Side-chain substitutions in a minibinder against an SRPBCC family protein

The target, an SRPBCC family protein: MVHIHTQTEIAASPEKVREIFLDFAKLSEWHKTVFKEIHYAPGKTSPDVGDKLKVIGEGMTFEPIVVENSAQKFAWIGSLPYIFTGVHAYHFRHSQENPGNTTFVQEENFSGLLSFLMWTSMGSRTKAGFEKINADLKARAESS

The starting binder, 78 residues long: QPLDYKQLFAAFKSRLHEIKDPAEFRAYMRRFARKYKKIFKAYLKDADEDDEEAKLVRQYLGFFDYLLEAIDEEEDDD

The predicted pose of the binder on its target:
């Protein structure tokens, strides 16, 4: 089992940061690399628990299932047989250091062959991708 | 079925555990990814686009591309 964790302080409310992140139709306005596109389930305009999303990433396409969607947390579970199973969570926490602002946390727990490979440059590449999303979301939330 | 995926990826993991030299490790990963990309692409030439097995094979191809890009970044850092 491997755990990846990143966090970033964002000068915007948790509600605003969450709204920006979950508005997948506008994703390409602020982030174009790690995620190319994220599509809601057919006929949907929001990512509800149980929905299967389509995520077109850089090089990979996968269809995670939403497992949590609350005011302060969005999470999905993804898998690829014999390669990995992983839960990726996005937290929109009230900042303790800067009242009114957000501590945005990304974390993922995964297992399988991929967890073994994360001690290689795949691990640093994956964490760098989380950090890119963090920086892009911060820039968008602080400028709108 | 084009391959036994369980046996395939178990053998890949087992061989990676045996390799001590980082350059040898990366070389094996590259050969593995390139070999099975060719095999899986050949499978896809005859498969229906909407076939569930074909969808899984496309996901494995994406994983192989991710591996190859990670290996290239590691060598650039050397």

The site was largely hydrophobic. Helices 1 and 2 of the binder lay against target Tyr82, Ile83, Leu113, Phe116 and Thr120, while helix 3 ran from target Leu80 and Pro81 past Leu117 and Met122 to the polar Ser121, Arg125 and Thr126. No binder was made or assayed; all structures and binding effects were computed. Each mutant was compared with the parent sequence, meaning the best design up to that point.

The first mutant combined Y66F, A70S and E74L. Binder Tyr66 had hydrogen-bonded to target Thr126, and binder Glu74 and the Ala70 backbone to target Ser121. The prediction classified the mutant as affinity-reducing. All three bonds disappeared, and a new one from binder Ser70 to target Arg125 apparently did not compensate.

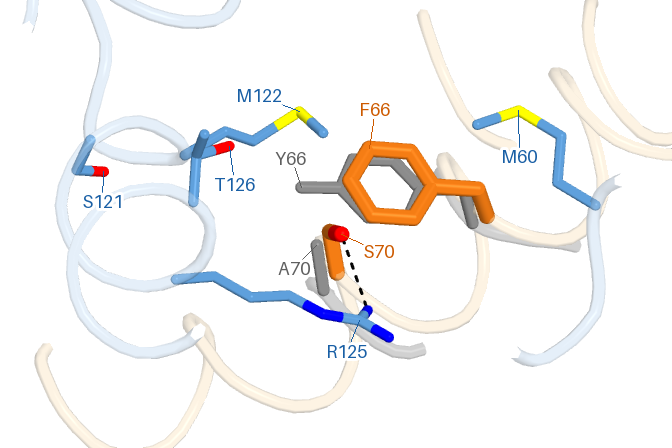
Y66F and A70S near target Ser121, Met122, Arg125 and Thr126, with old side chains gray, new ones orange and target residues blue. Dashes in these pictures mark polar contacts in a single prediction; the discussion ignores those that don't recur across predictions.

F12L, L56F and L67N changed residues that had rested on target Leu113, Pro81 and Met122, respectively. The predicted grip on the target loosened greatly. No reliable pose emerged, so contacts could not explain the loss, although a polar asparagine plausibly made a poor partner for methionine.

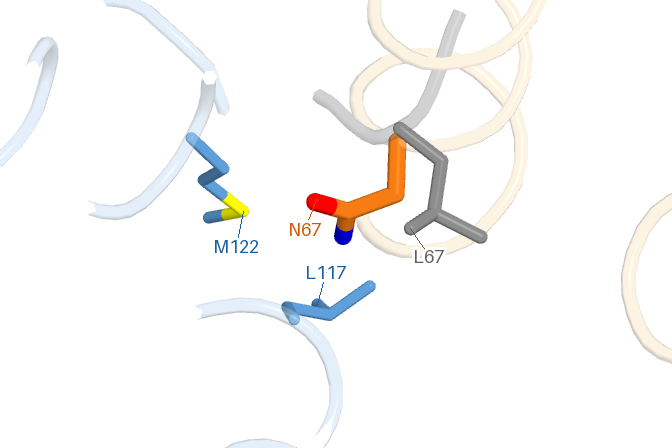
L67N beside target Leu117 and Met122.

F9W, Y60I and A70M altered two rings flanking target Ile83 and an alanine against target Met122. This binder was predicted to stick far worse than the parent sequence. Its placement was uncertain; crowding by tryptophan or methionine and loss of the tyrosine were all possible causes.

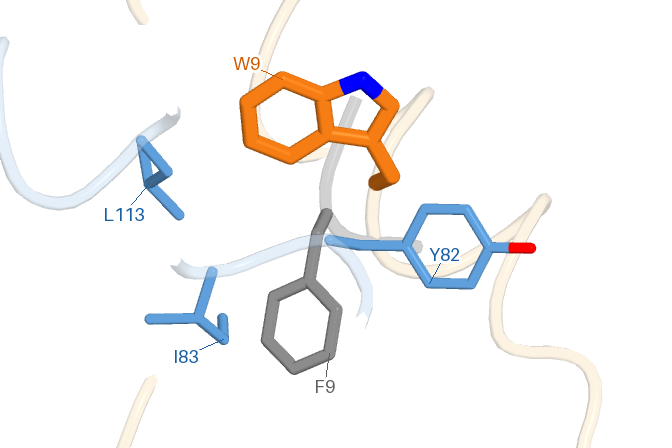
F9W, laid onto the parent's pose, with target Tyr82, Ile83 and Leu113.

In K6E, Q59N and F63W, the lysine had touched target Tyr82, the glutamine target Leu80, and the phenylalanine target Ile83 and Leu117. The complex was expected to form much less readily. Binder Glu6 kept its contact and Asn59 scarcely reached the target, while Trp63 shifted to target Met60, Leu80, Phe84, Leu114 and Met122. The larger ring may have fitted poorly despite touching more residues.

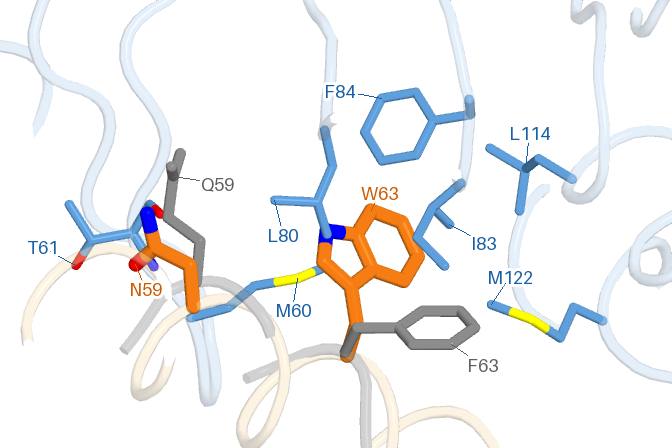
F63W and Q59N among target Met60, Thr61, Leu80, Phe84, Leu114 and Met122.

F12W, Y60N and A70R changed the phenylalanine on target Leu113, the tyrosine on target Leu80 and Ile83, and the alanine on target Met122. As modelled, the mutant seemed a far weaker binder. It could not be placed reliably, leaving the cause open. Asparagine may have covered too little nonpolar surface, or the new arginine may have been repelled by target Arg125.

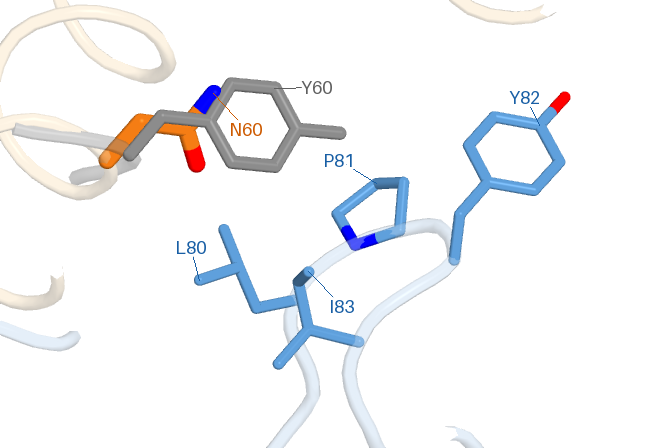
Y60N, laid onto the parent's pose, with target Leu80, Pro81, Tyr82 and Ile83.

K6R, F9R and L56K replaced residues covering target Pro81 and Tyr82, with binder Phe9 also reaching target Ile83 and Leu113. The substitutions sharply reduced predicted affinity. Binder Arg6 and Lys56 found no steady partners, and Arg9 retained only target Tyr82. Charged groups were probably poor replacements for hydrocarbon on this nonpolar loop.

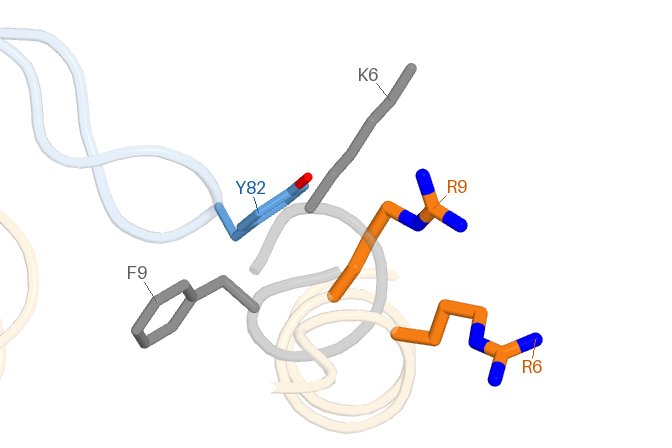
F9R and K6R near target Tyr82, with the parent laid onto the new pose.

K13R, F63L and E73Q affected, in turn, a contact with target Leu113, packing against Ile83 and Leu117, and a salt bridge to Arg125. The computed classification was strongly affinity-reducing. Binder Arg13 and Gln73 only grazed the target, and Leu63 met target Leu80 and Leu114 instead. Losing both the ring and the charge pair may have contributed.

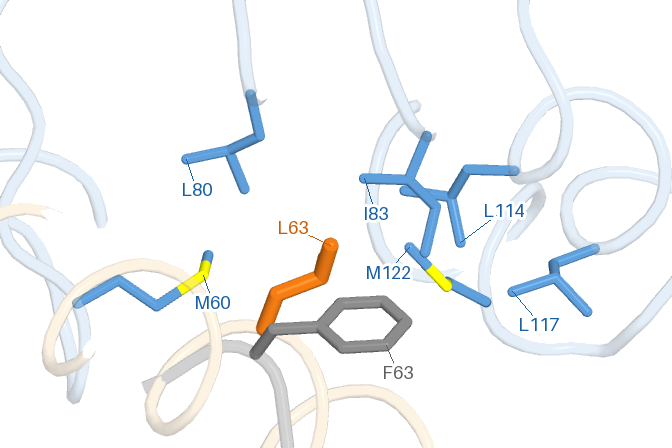
F63L among target Leu80, Ile83, Leu114 and Leu117.

Next came Y60W, L67K and E69S. Binder Tyr60 had hydrogen-bonded to the backbone of target Pro81, Leu67 had touched target Met122, and Glu69 had paired with target Arg125. The modelled grip became far looser. No dependable pose was available to show why, though lysine in a hydrophobic position would ordinarily be costly.

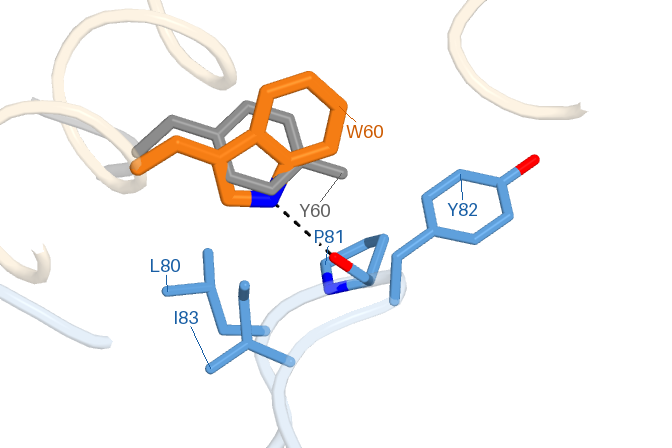
Y60W beside target Leu80, Pro81, Tyr82 and Ile83.

Y60F, E69Q and I71L removed the hydroxyl bonded to target Pro81, neutralized a partner of Arg125 and changed a residue that skimmed Ser121. This binder was predicted to stick worse than the parent sequence. Binder Phe60 still lay against target Leu80 and Ile83 without the backbone bond, Gln69 traded its salt bridge for a hydrogen bond, and Leu71 made no lasting contact. Binder Ala70 also lost its bond to target Ser121. The hydroxyl may have mattered, but its effect was not isolated.

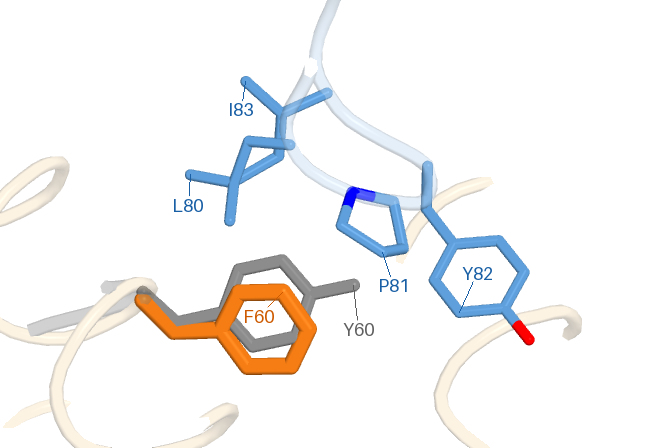
Y60F beside target Leu80, Pro81 and Ile83.

A10S, E69A and A70S involved an alanine without steady target contact, the glutamate paired with target Arg125 and the alanine on target Met122. The complex was predicted to form more readily, and all three substitutions were carried forward. Binder Ala69 and Ser70 kept those neighbours, although the salt bridge was gone. Binder Phe63 gained target Leu80 and Met122, and binder Met29 reached target Ser121. Closer seating of helix 3 was one possible reason, with binder Glu73 still supplying a countercharge to the arginine. A70S had also appeared in the first mutant, so it did not guarantee a gain.

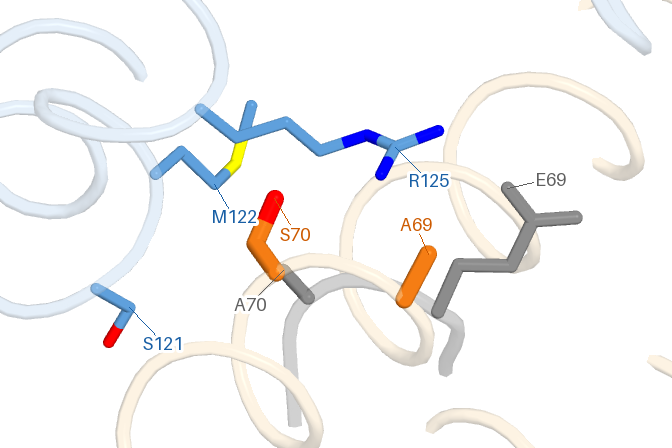
A70S and E69A near target Ser121, Met122 and Arg125.

In the new parent, L16F, K55L and E73D changed a contact with target Phe116 and salt bridges to target Glu63 and Arg125. In the model, this appeared to be a much weaker binder. Binder Phe16 added target Leu113, Leu55 lost contact, and Asp73 kept its bridge but no longer lay along the arginine. The missing charge pair and shorter acid may have outweighed any added packing.

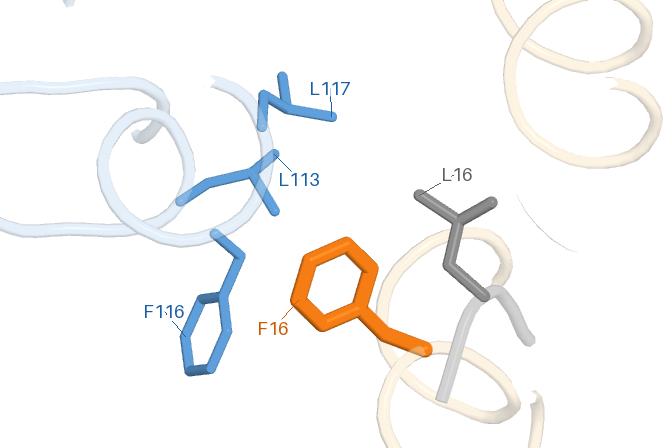
L16F with target Leu113, Phe116 and Leu117.

F12H, F25Q and S70T replaced a ring on target Leu113, a ring on Phe116 and Thr120, and the serine on Met122. These substitutions greatly reduced computed affinity. Binder His12 lost steady contact and Gln25 nearly did, while Thr70 added target Arg125. The more polar replacements for phenylalanine probably left hydrophobic surface uncovered.

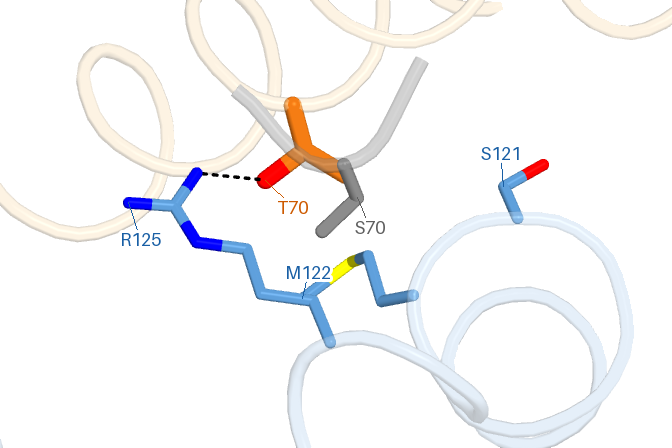
S70T near target Ser121, Met122 and Arg125.

Before L56Y, Y66N and E74I, the leucine had touched target Pro81, the tyrosine had lain on Met122 and Arg125 while bonding to Thr126, and the glutamate had bonded to Ser124. The prediction classed this mutant as strongly affinity-reducing. Binder Tyr56 kept its contact and Ile74 touched target Ser121, but Asn66 hardly met the target. Asparagine was probably too short to do the tyrosine's work.

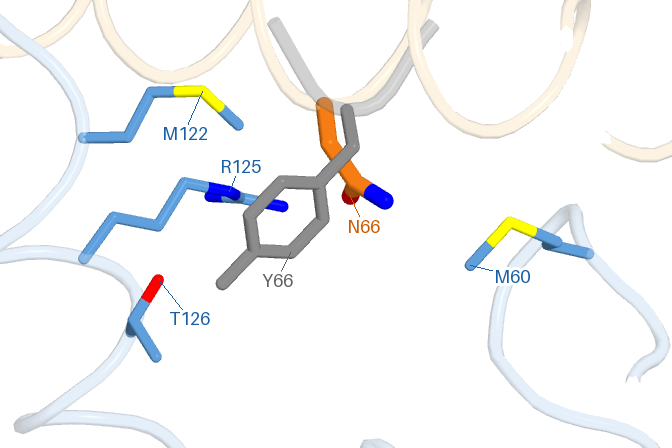
Y66N with target Met60, Met122, Arg125 and Thr126.

H17Y, Y60I and F63V changed a histidine on target Phe116 and two rings that together covered target Leu80, Ile83, Leu117 and Met122. The predicted grip slackened greatly. Binder Tyr17 kept its partner, but Ile60 merely brushed target Leu80 and Val63 retained only target Ile83. Short, branched side chains apparently could not fill the centre of the interface.

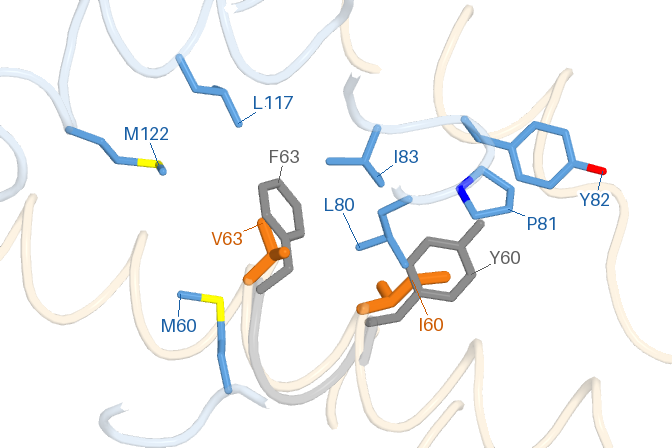
F63V and Y60I among target Leu80, Pro81, Ile83, Leu117 and Met122.

Y5M, F12M and A69S altered the neighbours of target Tyr82, Leu113 and Arg125. The binder was expected to stick worse than the parent sequence. Both methionines kept the old contacts and the serine hydrogen-bonded to the arginine, yet binder Phe9 and Lys13 left target Leu113, and binder Leu16 left target Phe116. The rings may have helped to position helix 1.

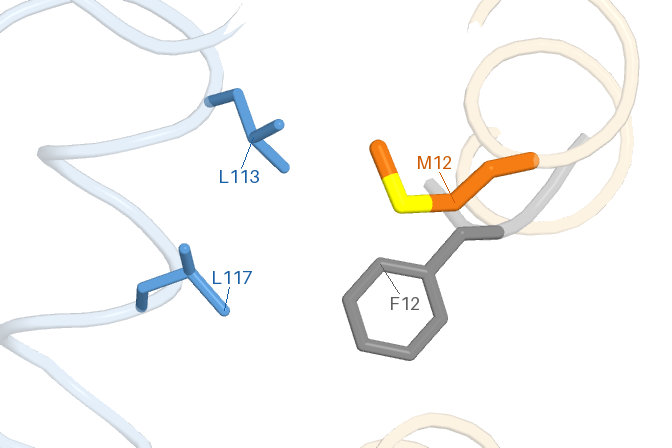
F12M beside target Leu113 and Leu117.

L16V, L56F and L67T replaced leucines on target Phe116, Pro81 and Met122. The complex was predicted to form far less readily. Each new residue kept its partner, so these contacts explained little. Elsewhere, binder Met29 moved from target Ser121 to Leu117 and binder Glu73 lost its packing against target Arg125, suggesting an altered fit.

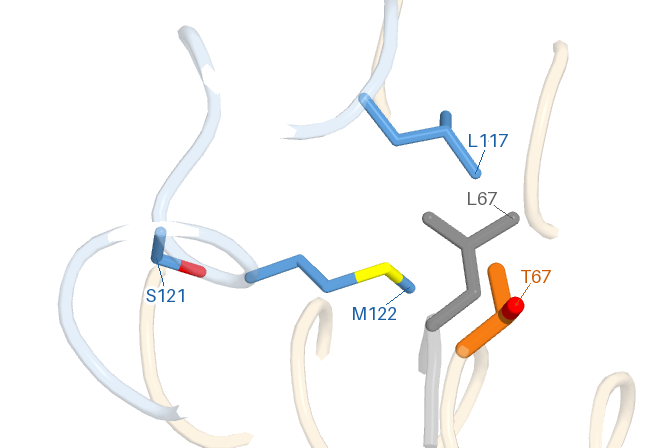
L67T near target Leu117, Ser121 and Met122.

In R15K, H17K and M29Q, the arginine had lacked a steady partner, the histidine had touched target Phe116, and the methionine target Ser121. Modelled with the target, the mutant seemed a stronger binder, and these substitutions were kept. Neither lysine held a target contact, but binder Gln29 hydrogen-bonded to the serine. Binder Phe9 and Phe12 moved from target Leu113 to Leu114, binder Lys13 bonded to the target Leu113 backbone, and binder Phe25 left target Phe116. An amide plausibly suited serine better than methionine had, though no single substitution could be credited.

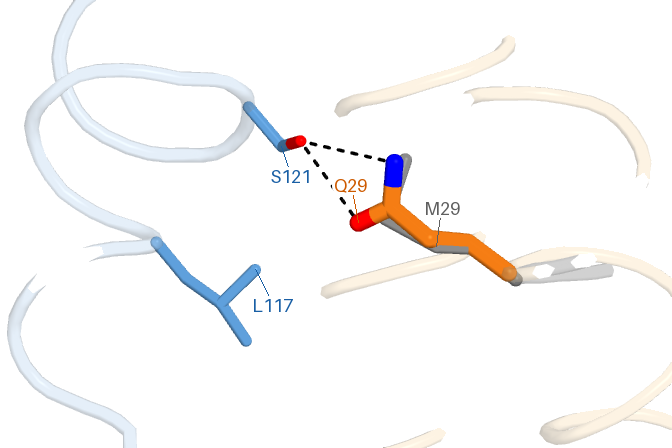
M29Q beside target Leu117 and Ser121.

The best design overall carried A10S, R15K, H17K, M29Q, E69A and A70S: QPLDYKQLFSAFKSKLKEIKDPAEFRAYQRRFARKYKKIFKAYLKDADEDDEEAKLVRQYLGFFDYLLASIDEEEDDD

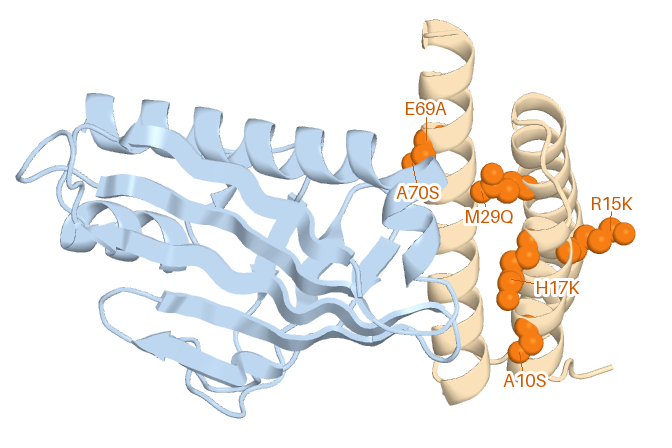
The final complex, with the target pale blue, the binder pale orange and side chains differing from the start as orange spheres.

Because substitutions came in groups, the needs of individual positions remained inferences. The predictions favored an aromatic centre on binder helix 3: Tyr60 bonding to the target Pro81 backbone, Phe63 among target Leu80, Ile83, Leu117 and Met122, and Tyr66 reaching target Thr126. Around it they favored the binder's hydrophobic Tyr5, Phe9, Phe12, Leu16, Phe25, Leu56 and Leu67. At the polar rim they favored binder Gln29 against target Ser121, Lys55 against target Glu63 and Glu73 against target Arg125, with the small Ala69 and Ser70 nearby. They disfavored mutants that shrank or enlarged the central rings, put charged or polar groups in the hydrophobic positions, or disturbed the salt bridges at binder positions 55 and 73.